# Side-chain changes in a nanobody directed at a Sulfuricurvum plasmid stabilization protein

The target is a plasmid stabilization protein from Sulfuricurvum, or possibly one domain of it. The site of interest spans helical surface, a short strand and the neighbouring loops.

Target sequence: MPHNIVYLEHAYTDLEIILDHIAEDSPSRAVEYLEFLKNGISKLSDFPHLGVMCKRKHIRRECRVLIIENYLVFYKIDEIVPTVIIGRVLHRSINYKTKKLF

The binder is a 121-residue nanobody (VHH) with this starting sequence: EVQLVESGGRLVRTGGSLRLSCAASGDTSSIQHMGWFRQAPGKEREVVAEIIWIDGDTWHADFVKGRFTISRDNAKNTVYLQMNSLKPEDTAVYYCAAAIREPSGNFIAHWGQGTQVTVSS

Backbone model:
């Protein structure tokens, strides 16, 4: 069974911020970029372990990170109810080690 | 582009063993991740095992409980699935798939054609 993908509230807020930032210059580019990110994240439905473990990024938390262009997608896997839980979507320049991820 | 060709599926008896192969060709330098999947008639496709191409880290689904082992041969661009202690429930079409990083920084998936494994009583 492919994993369902669930976005937490922080992840939705992160995506809205990304969309709004790009839309200041180009609303059509903002929509295209959101679809680009969602399309990459959707690969986790079949490849839940595609992201590297957070400890490989020196983050002492039980999570994984998928890198799409300049964005880090922080997520967890629930194997019992096969679900990928998206916690945050952050630009690589953000100090994510100080952020609540889930 | 990348091409994936599975081989090795056949009929085996319960308790038997089988080794599946997936040969990758083309622009294999962009492969980030490979996996074995299976789909039985009337069921959804499910992930069996995954391997990170560069460092060889692996993951296996609980339902194979150490019976199956994914491995790779980097010299041949080939991924294997060693299947031991086979059960009738393991009967399915087995697919090899790769996640490929594109120049855009995003991913696409490539799937093989599948190879049939049938486990008889």
């Amino acid at each position: 069974m492919p994993h369902n993908i669930v976005y937490l509230e922080h992840a939705y807020t992160d995506l809205e911020i990304i969309l709004d930032h790009i839309a200041e210059d180009s609303p059509s580019r903002a929509v295209e970029y959101l679809e680009f990110l969602k399309n990459g994240i959707s690969k986790l439905s079949d490849f839940p372990h595609l992201g590297v473990m957070c400890k490989r990024k020196h983050i002492r938390r039980e999570c994984r990170v998928l890198i799409i262009e300049n964005y880090l997608v922080f997520y967890k896997i629930d194997e019992i109810v096969p679900t990928v839980i998206i916690g945050r979507v952050l630009h690589r320049s953000i100090n994510y080690k100080t952020k609540k991820l889930f | 582009e990348v091409q994936l060709v599975e081989s090795g599926g056949r009929l085996v008896r319960t308790g038997g063993s089988l080794r599946l192969s997936c040969a990758a060709s083309g622009d294999t330098s962009s492969i980030q991740h490979m996996g074995w999947f299976r789909q039985a008639p009337g069921k959804e496709r499910e992930v069996v095992a995954e391997i990170i191409w560069i460092d060889g880290d692996t993951w296996h689904a609980d339902f194979v409980k150490g019976r199956f082992t994914i491995s790779r041969d980097n010299a041949k661009n080939t991924v294997y699935l060693q299947m031991n202690s086979l059960k009738p429930e393991d009967t399915a079409v087995y697919y090899c798939a790769a996640a490929i990083r594109e120049p855009s920084g995003n991913f696409i998936a490539h799937w093989g054609q599948g190879t049939q494994v049938t486990v008889s009583s």

Residues are numbered sequentially along each chain, not by an antibody scheme. At the outset, the binder's framework and three binding loops (CDR1 to CDR3) gather around target Asp46 to Leu50, while CDR3 also reaches target Phe36 and Leu66 to Glu69. All structures and binding effects here are computed rather than measured, and may be mistaken. Each candidate is made from, and compared with, the working design, meaning the best design so far.

(1) Glu50Ser shortens a CDR2 glutamate that rests against target Pro48 and His49, hydrogen-bonding to both the backbone and side chain of the latter. The variant is predicted to bind worse and is set aside. Serine only grazes target His49, probably because it is too short to make those bonds.

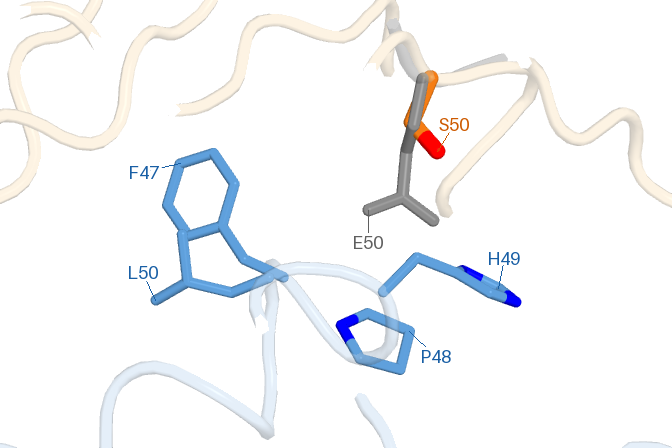
Glu50Ser beside target Phe47, Pro48, His49 and Leu50, with the old side chain gray, the new one orange and target residues blue. In every panel, a dashed line is a polar contact in that particular model; a bond that most other predictions lack is treated as absent in the text.

(2) Glu50Val gives the same partner of target Pro48 and His49 a branched, nonpolar side chain. The prediction is a large reduction in binding, so glutamate stays. No reliable pose emerges, but valine's side chain cannot hydrogen-bond, which may explain why it fares worse than serine.

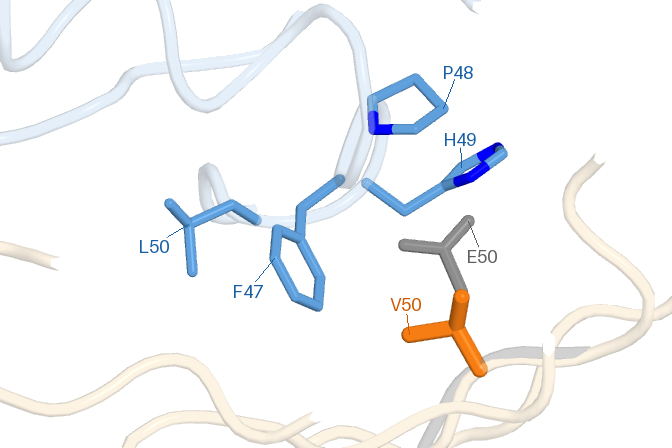
Glu50Val laid onto the earlier design's pose, beside target Phe47, Pro48, His49 and Leu50.

(3) Gly105Arg adds a long side chain to a CDR3 residue whose backbone hydrogen-bonds to that of target Glu69. What it produces is weaker predicted binding, and glycine is kept. Arginine loses the bond and merely brushes target Phe36 and Glu69. Binder Phe107 gains contact with target Lys43, but other binder residues lose contacts with target Pro2, Phe36 and Leu50. The loop may need glycine's small size or flexibility to seat properly.

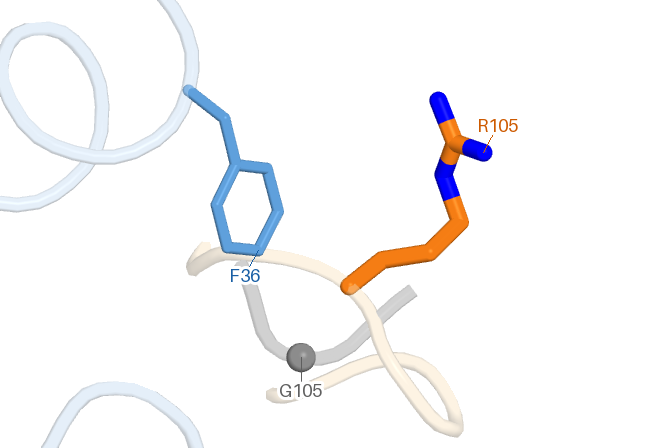
Gly105Arg near target Phe36, with the old binder laid onto the new pose.

(4) Phe107Tyr adds a hydroxyl to a CDR3 ring lying against target Leu50 and Leu66. Predicted binding is improved, and this candidate becomes the working design. Tyrosine keeps both contacts, meets target Ile67 and hydrogen-bonds to its backbone, while binder Arg101 loses its own bond there. The advantage plausibly comes from anchoring an already packed ring with a polar interaction.

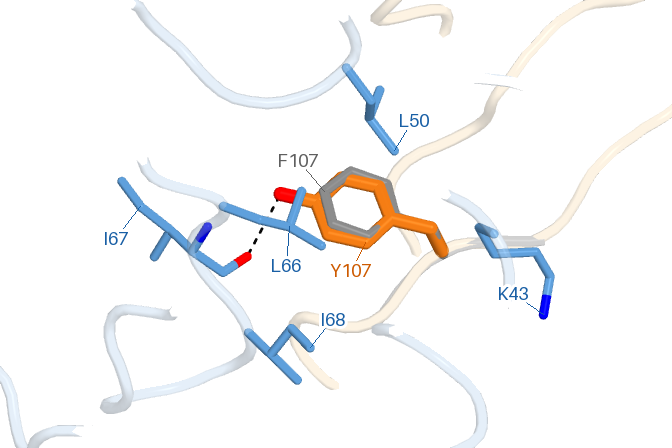
Phe107Tyr among target Lys43, Leu50, Leu66, Ile67 and Ile68.

(5) Gly105Lys/Asn106Arg alters adjacent CDR3 residues: the glycine bonds to the backbone of target Glu69, and the asparagine lies against target Phe36 and bonds to its backbone. The modelled interface is likely far worse than that of the working design, and neither change is kept. Without a dependable pose the cause is uncertain, though two long, positive side chains may be hard to accommodate here.

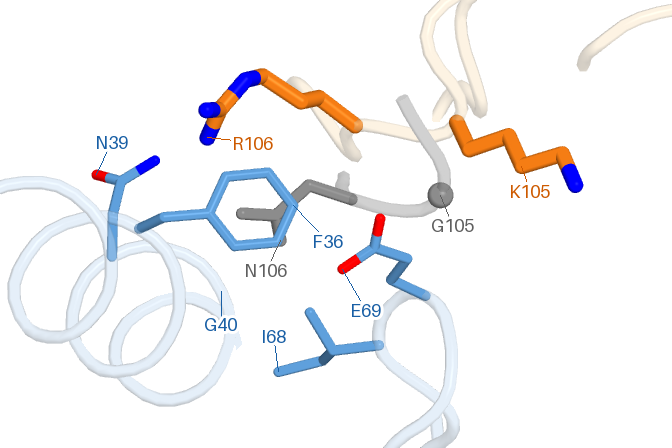
Gly105Lys/Asn106Arg laid onto the earlier design's pose, near target Phe36, Asn39, Gly40, Ile68 and Glu69.

(6) Asn106Trp puts a large aromatic group in place of the asparagine bonded to target Phe36. With this change, predicted binding comes out far weaker, and the working design stands. The pose is unresolved; tryptophan may be too bulky to reproduce the small amide's approach to the backbone.

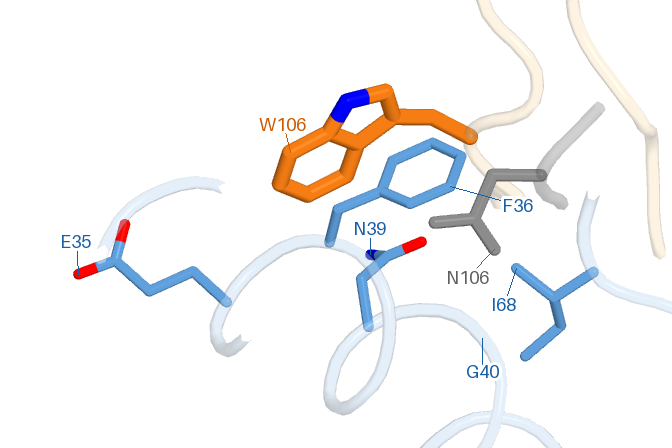
Asn106Trp near target Glu35, Phe36, Asn39, Gly40 and Ile68.

(7) Arg101Leu/Asn106Leu replaces that same asparagine together with a CDR3 arginine that now only skims target Ile67 and Glu69. The variant is expected to bind far worse and is dropped. It yields no trustworthy pose. Loss of polar groups is a possible cause, but this pair does not separate the two positions.

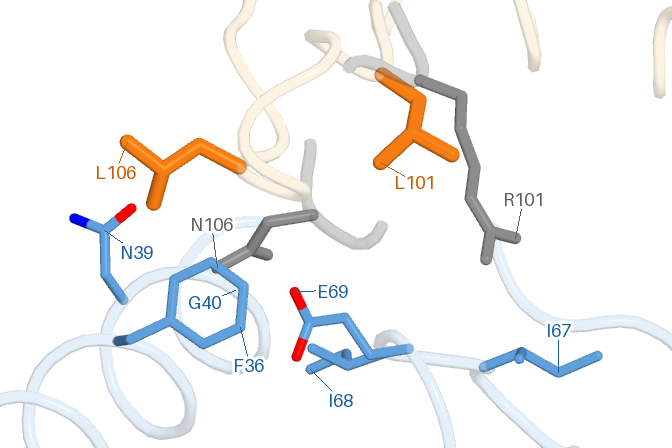
Arg101Leu/Asn106Leu with target Phe36, Asn39, Gly40 and Ile67 to Glu69.

(8) Ile108Val trims a CDR3 residue in marginal contact with target Lys43. The prediction is essentially no effect on binding, so isoleucine remains. Valine's contact is just as faint, suggesting that the extra methyl group contributes little. Elsewhere, binder Arg101 regains its bond to target Ile67, and binder Arg45 loses its salt bridge to target Asp46.

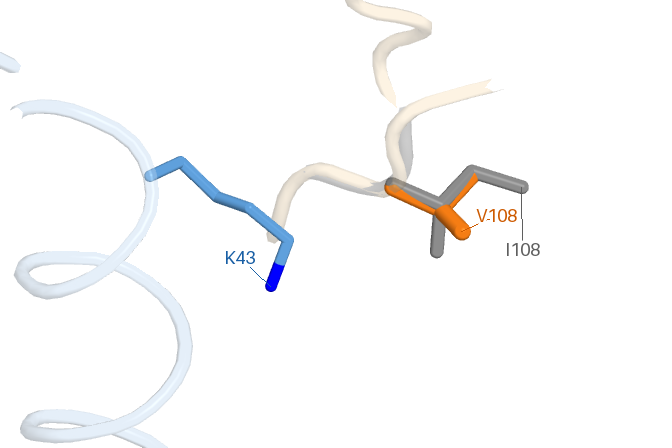
Ile108Val beside target Lys43.

(9) Met34Val/Ile108Asp alters a CDR1 methionine with no steady target contact, along with the isoleucine near target Lys43. What the pair produces is tighter predicted binding, and both changes enter the working design. Valine likewise has no steady contact, and aspartate scarcely reaches the lysine. Binder Arg101 recovers its bond to the backbone of target Ile67, while binder Ala109 loosens from target Phe47. These contacts do not clearly explain the gain, and neither change can be credited alone.

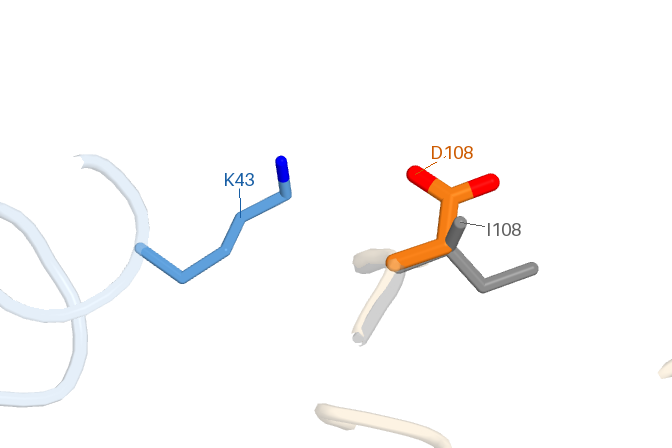
Ile108Asp beside target Lys43.

(10) Asn106Tyr replaces the asparagine that bonds to the backbone of target Phe36 and now touches both that residue and target Ile68. Predicted binding is severely impaired, and the change is rejected. Tyrosine retains only the packing against Phe36. Other binder residues gain contacts with target Lys43 and Phe47 but lose them with target Pro2, Phe36 and Leu50, suggesting that the ring shifts how the binder sits.

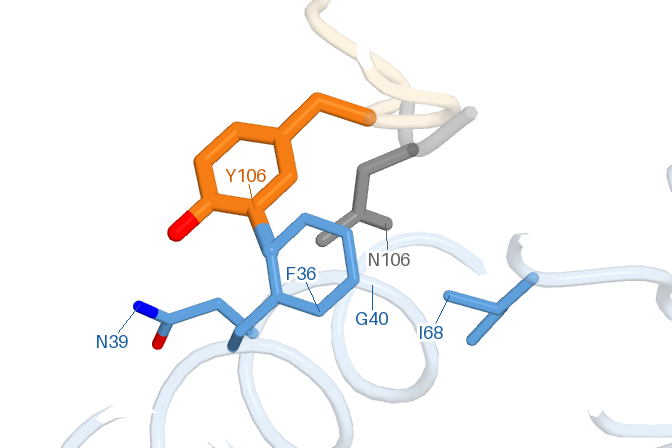
Asn106Tyr near target Phe36, Asn39, Gly40 and Ile68.

(11) Asp108Asn removes the charge from the residue bordering target Lys43. The computed interface is likely equal to that of the working design, which keeps aspartate. Asparagine also just brushes the lysine, and binder His33 gains a hydrogen bond to the backbone of target His49. Charge attraction therefore seems an unlikely explanation for the result of candidate 9.

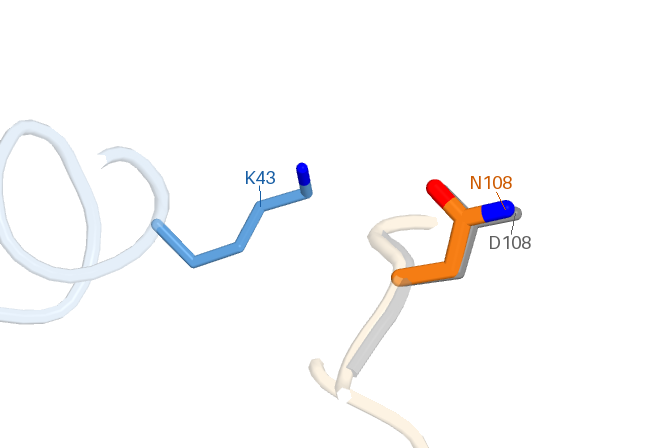
Asp108Asn beside target Lys43.

(12) His33Ile places an aliphatic side chain in CDR1, where histidine lies against target Phe47, His49 and Leu50. With this change, predicted binding comes out stronger, and it is carried forward. Isoleucine keeps the same partners, and binder Glu50 gains contact with target Phe47. A nonpolar branch probably suits this largely hydrophobic patch better than a polar ring does.

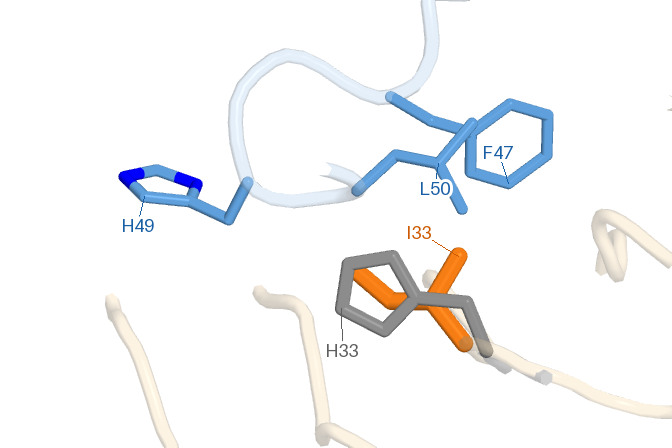
His33Ile against target Phe47, His49 and Leu50.

(13) Asn106Val sets a compact nonpolar residue where asparagine meets target Phe36 and Ile68. The variant is predicted to bind worse and is not retained. Valine makes no hydrogen bond and only glancing contact with Phe36. Binder Arg101 and Gly105 lose their bonds to target Ile67 and Glu69, and binder Ser104 leaves target Phe36. The asparagine thus appears to position the surrounding loop, a role that small size alone does not fill.

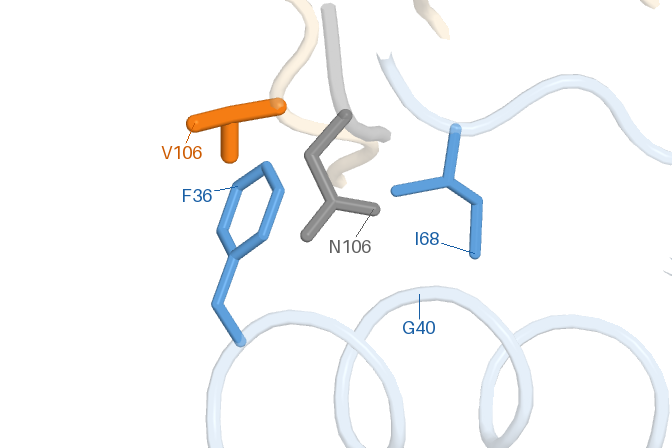
Asn106Val near target Phe36, Gly40 and Ile68.

(14) Ile52Leu/Asn106Leu alters a CDR2 residue lightly touching target His49 and Arg64, together with the asparagine bonded to target Phe36. The prediction is sharply reduced binding, and both changes are discarded. Binder Leu52 meets target Leu50, and binder Leu106 rests on target Phe36 without the hydrogen bond. Binder Ser104 and Gly105 lose their hold on target Phe36 and Glu69, while binder Tyr107 trades target Ile68 for Lys43. The losses cluster in CDR3, which suggests a disturbed loop.

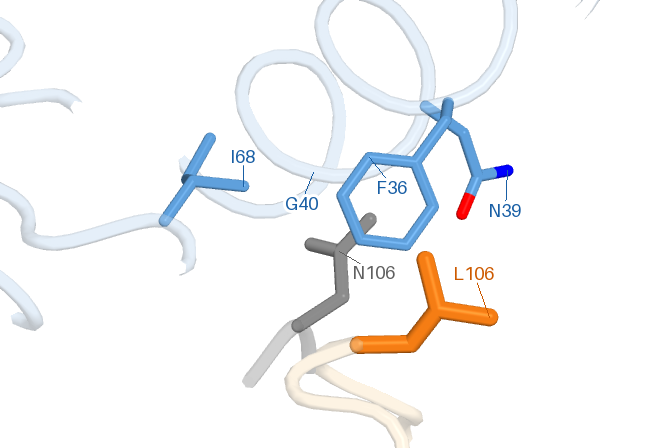
Asn106Leu near target Phe36, Asn39, Gly40 and Ile68.

(15) Asn106Arg substitutes a long hydrogen-bond donor for the short amide beside target Phe36 and Ile68. What it produces is weaker modelled binding, so asparagine stays. Arginine touches Phe36 but misses its backbone, and the same neighbouring contacts disappear as with valine. Polarity is apparently insufficient without suitable length and geometry.

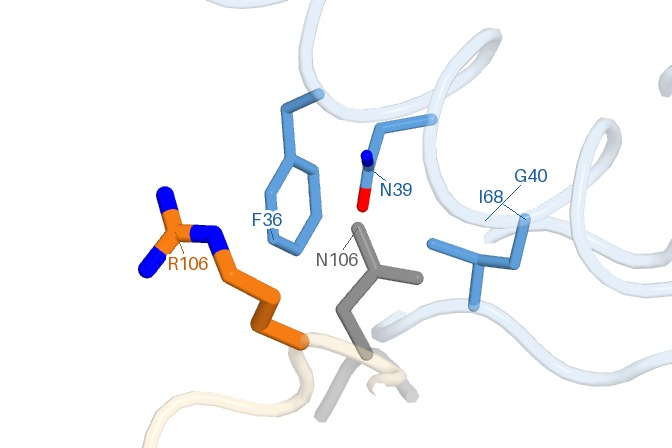
Asn106Arg near target Phe36, Asn39, Gly40 and Ile68.

(16) Ala109Thr enlarges a CDR3 residue that hardly reaches target Lys43 and Phe47. Predicted binding is preserved, and the working design keeps alanine. Threonine settles against both residues, but binder Ala97 loses contact with target Phe47, so gain and loss may cancel.

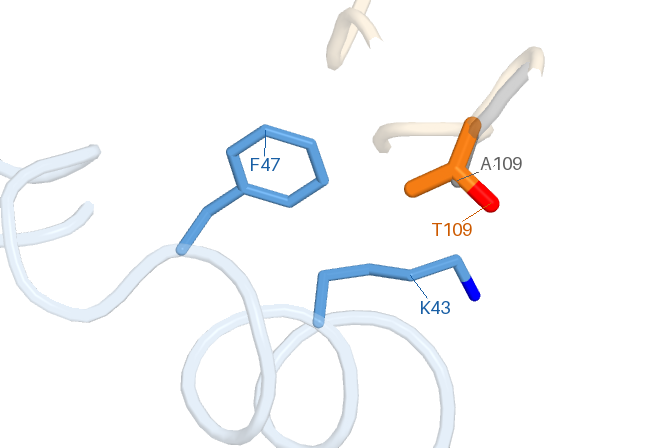
Ala109Thr beside target Lys43 and Phe47.

(17) Ile52Leu, on its own, reshapes the side chain at the fringe of target His49 and Arg64. The modelled interface is likely equal to that of the working design, and isoleucine is retained. Leucine makes the same faint contacts, which points to Asn106Leu as the probable source of the loss in candidate 14.

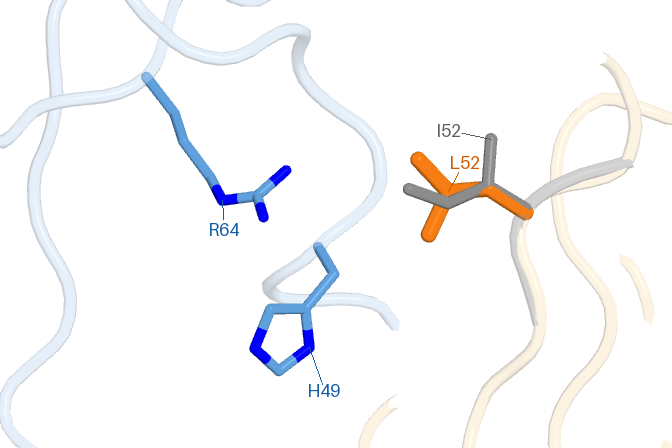
Ile52Leu beside target His49 and Arg64.

The best design overall is candidate 12, which carries His33Ile/Met34Val/Phe107Tyr/Ile108Asp and is predicted to bind far better than the starting design.

Final sequence: EVQLVESGGRLVRTGGSLRLSCAASGDTSSIQIVGWFRQAPGKEREVVAEIIWIDGDTWHADFVKGRFTISRDNAKNTVYLQMNSLKPEDTAVYYCAAAIREPSGNYDAHWGQGTQVTVSS

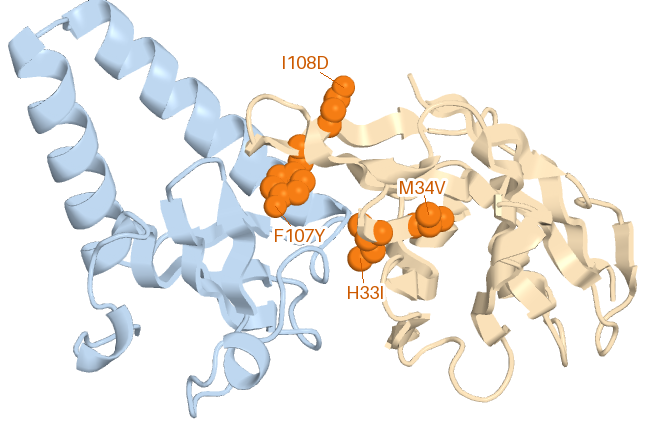
The whole final complex, with the target pale blue, the binder pale orange and the side chains that differ from the start as orange spheres.

The predictions favor a binder that holds two adjoining regions of this target. Around target Phe47 to Leu50, they favor a nonpolar isoleucine at binder position 33 and a glutamate at binder position 50, long and polar enough to bond with target His49. Binder Phe37, Arg45 and Trp111 support this region near target Asp46, and binder Asp55 forms a salt bridge with target Arg56, although none of these is varied. Around target Phe36 and Leu66 to Glu69, the favored CDR3 has glycine at 105 for backbone pairing, asparagine at 106 for a close hydrogen bond, and tyrosine at 107 to combine ring packing with a bond to the strand.

Binder positions 52, 108 and 109 tolerate the conservative changes examined, while Val34 and Asp108 are favored only as a pair. For predicted binding, the changes to avoid are short replacements for binder Glu50, long positive side chains at binder position 105, and aromatic, aliphatic or arginine replacements for binder Asn106.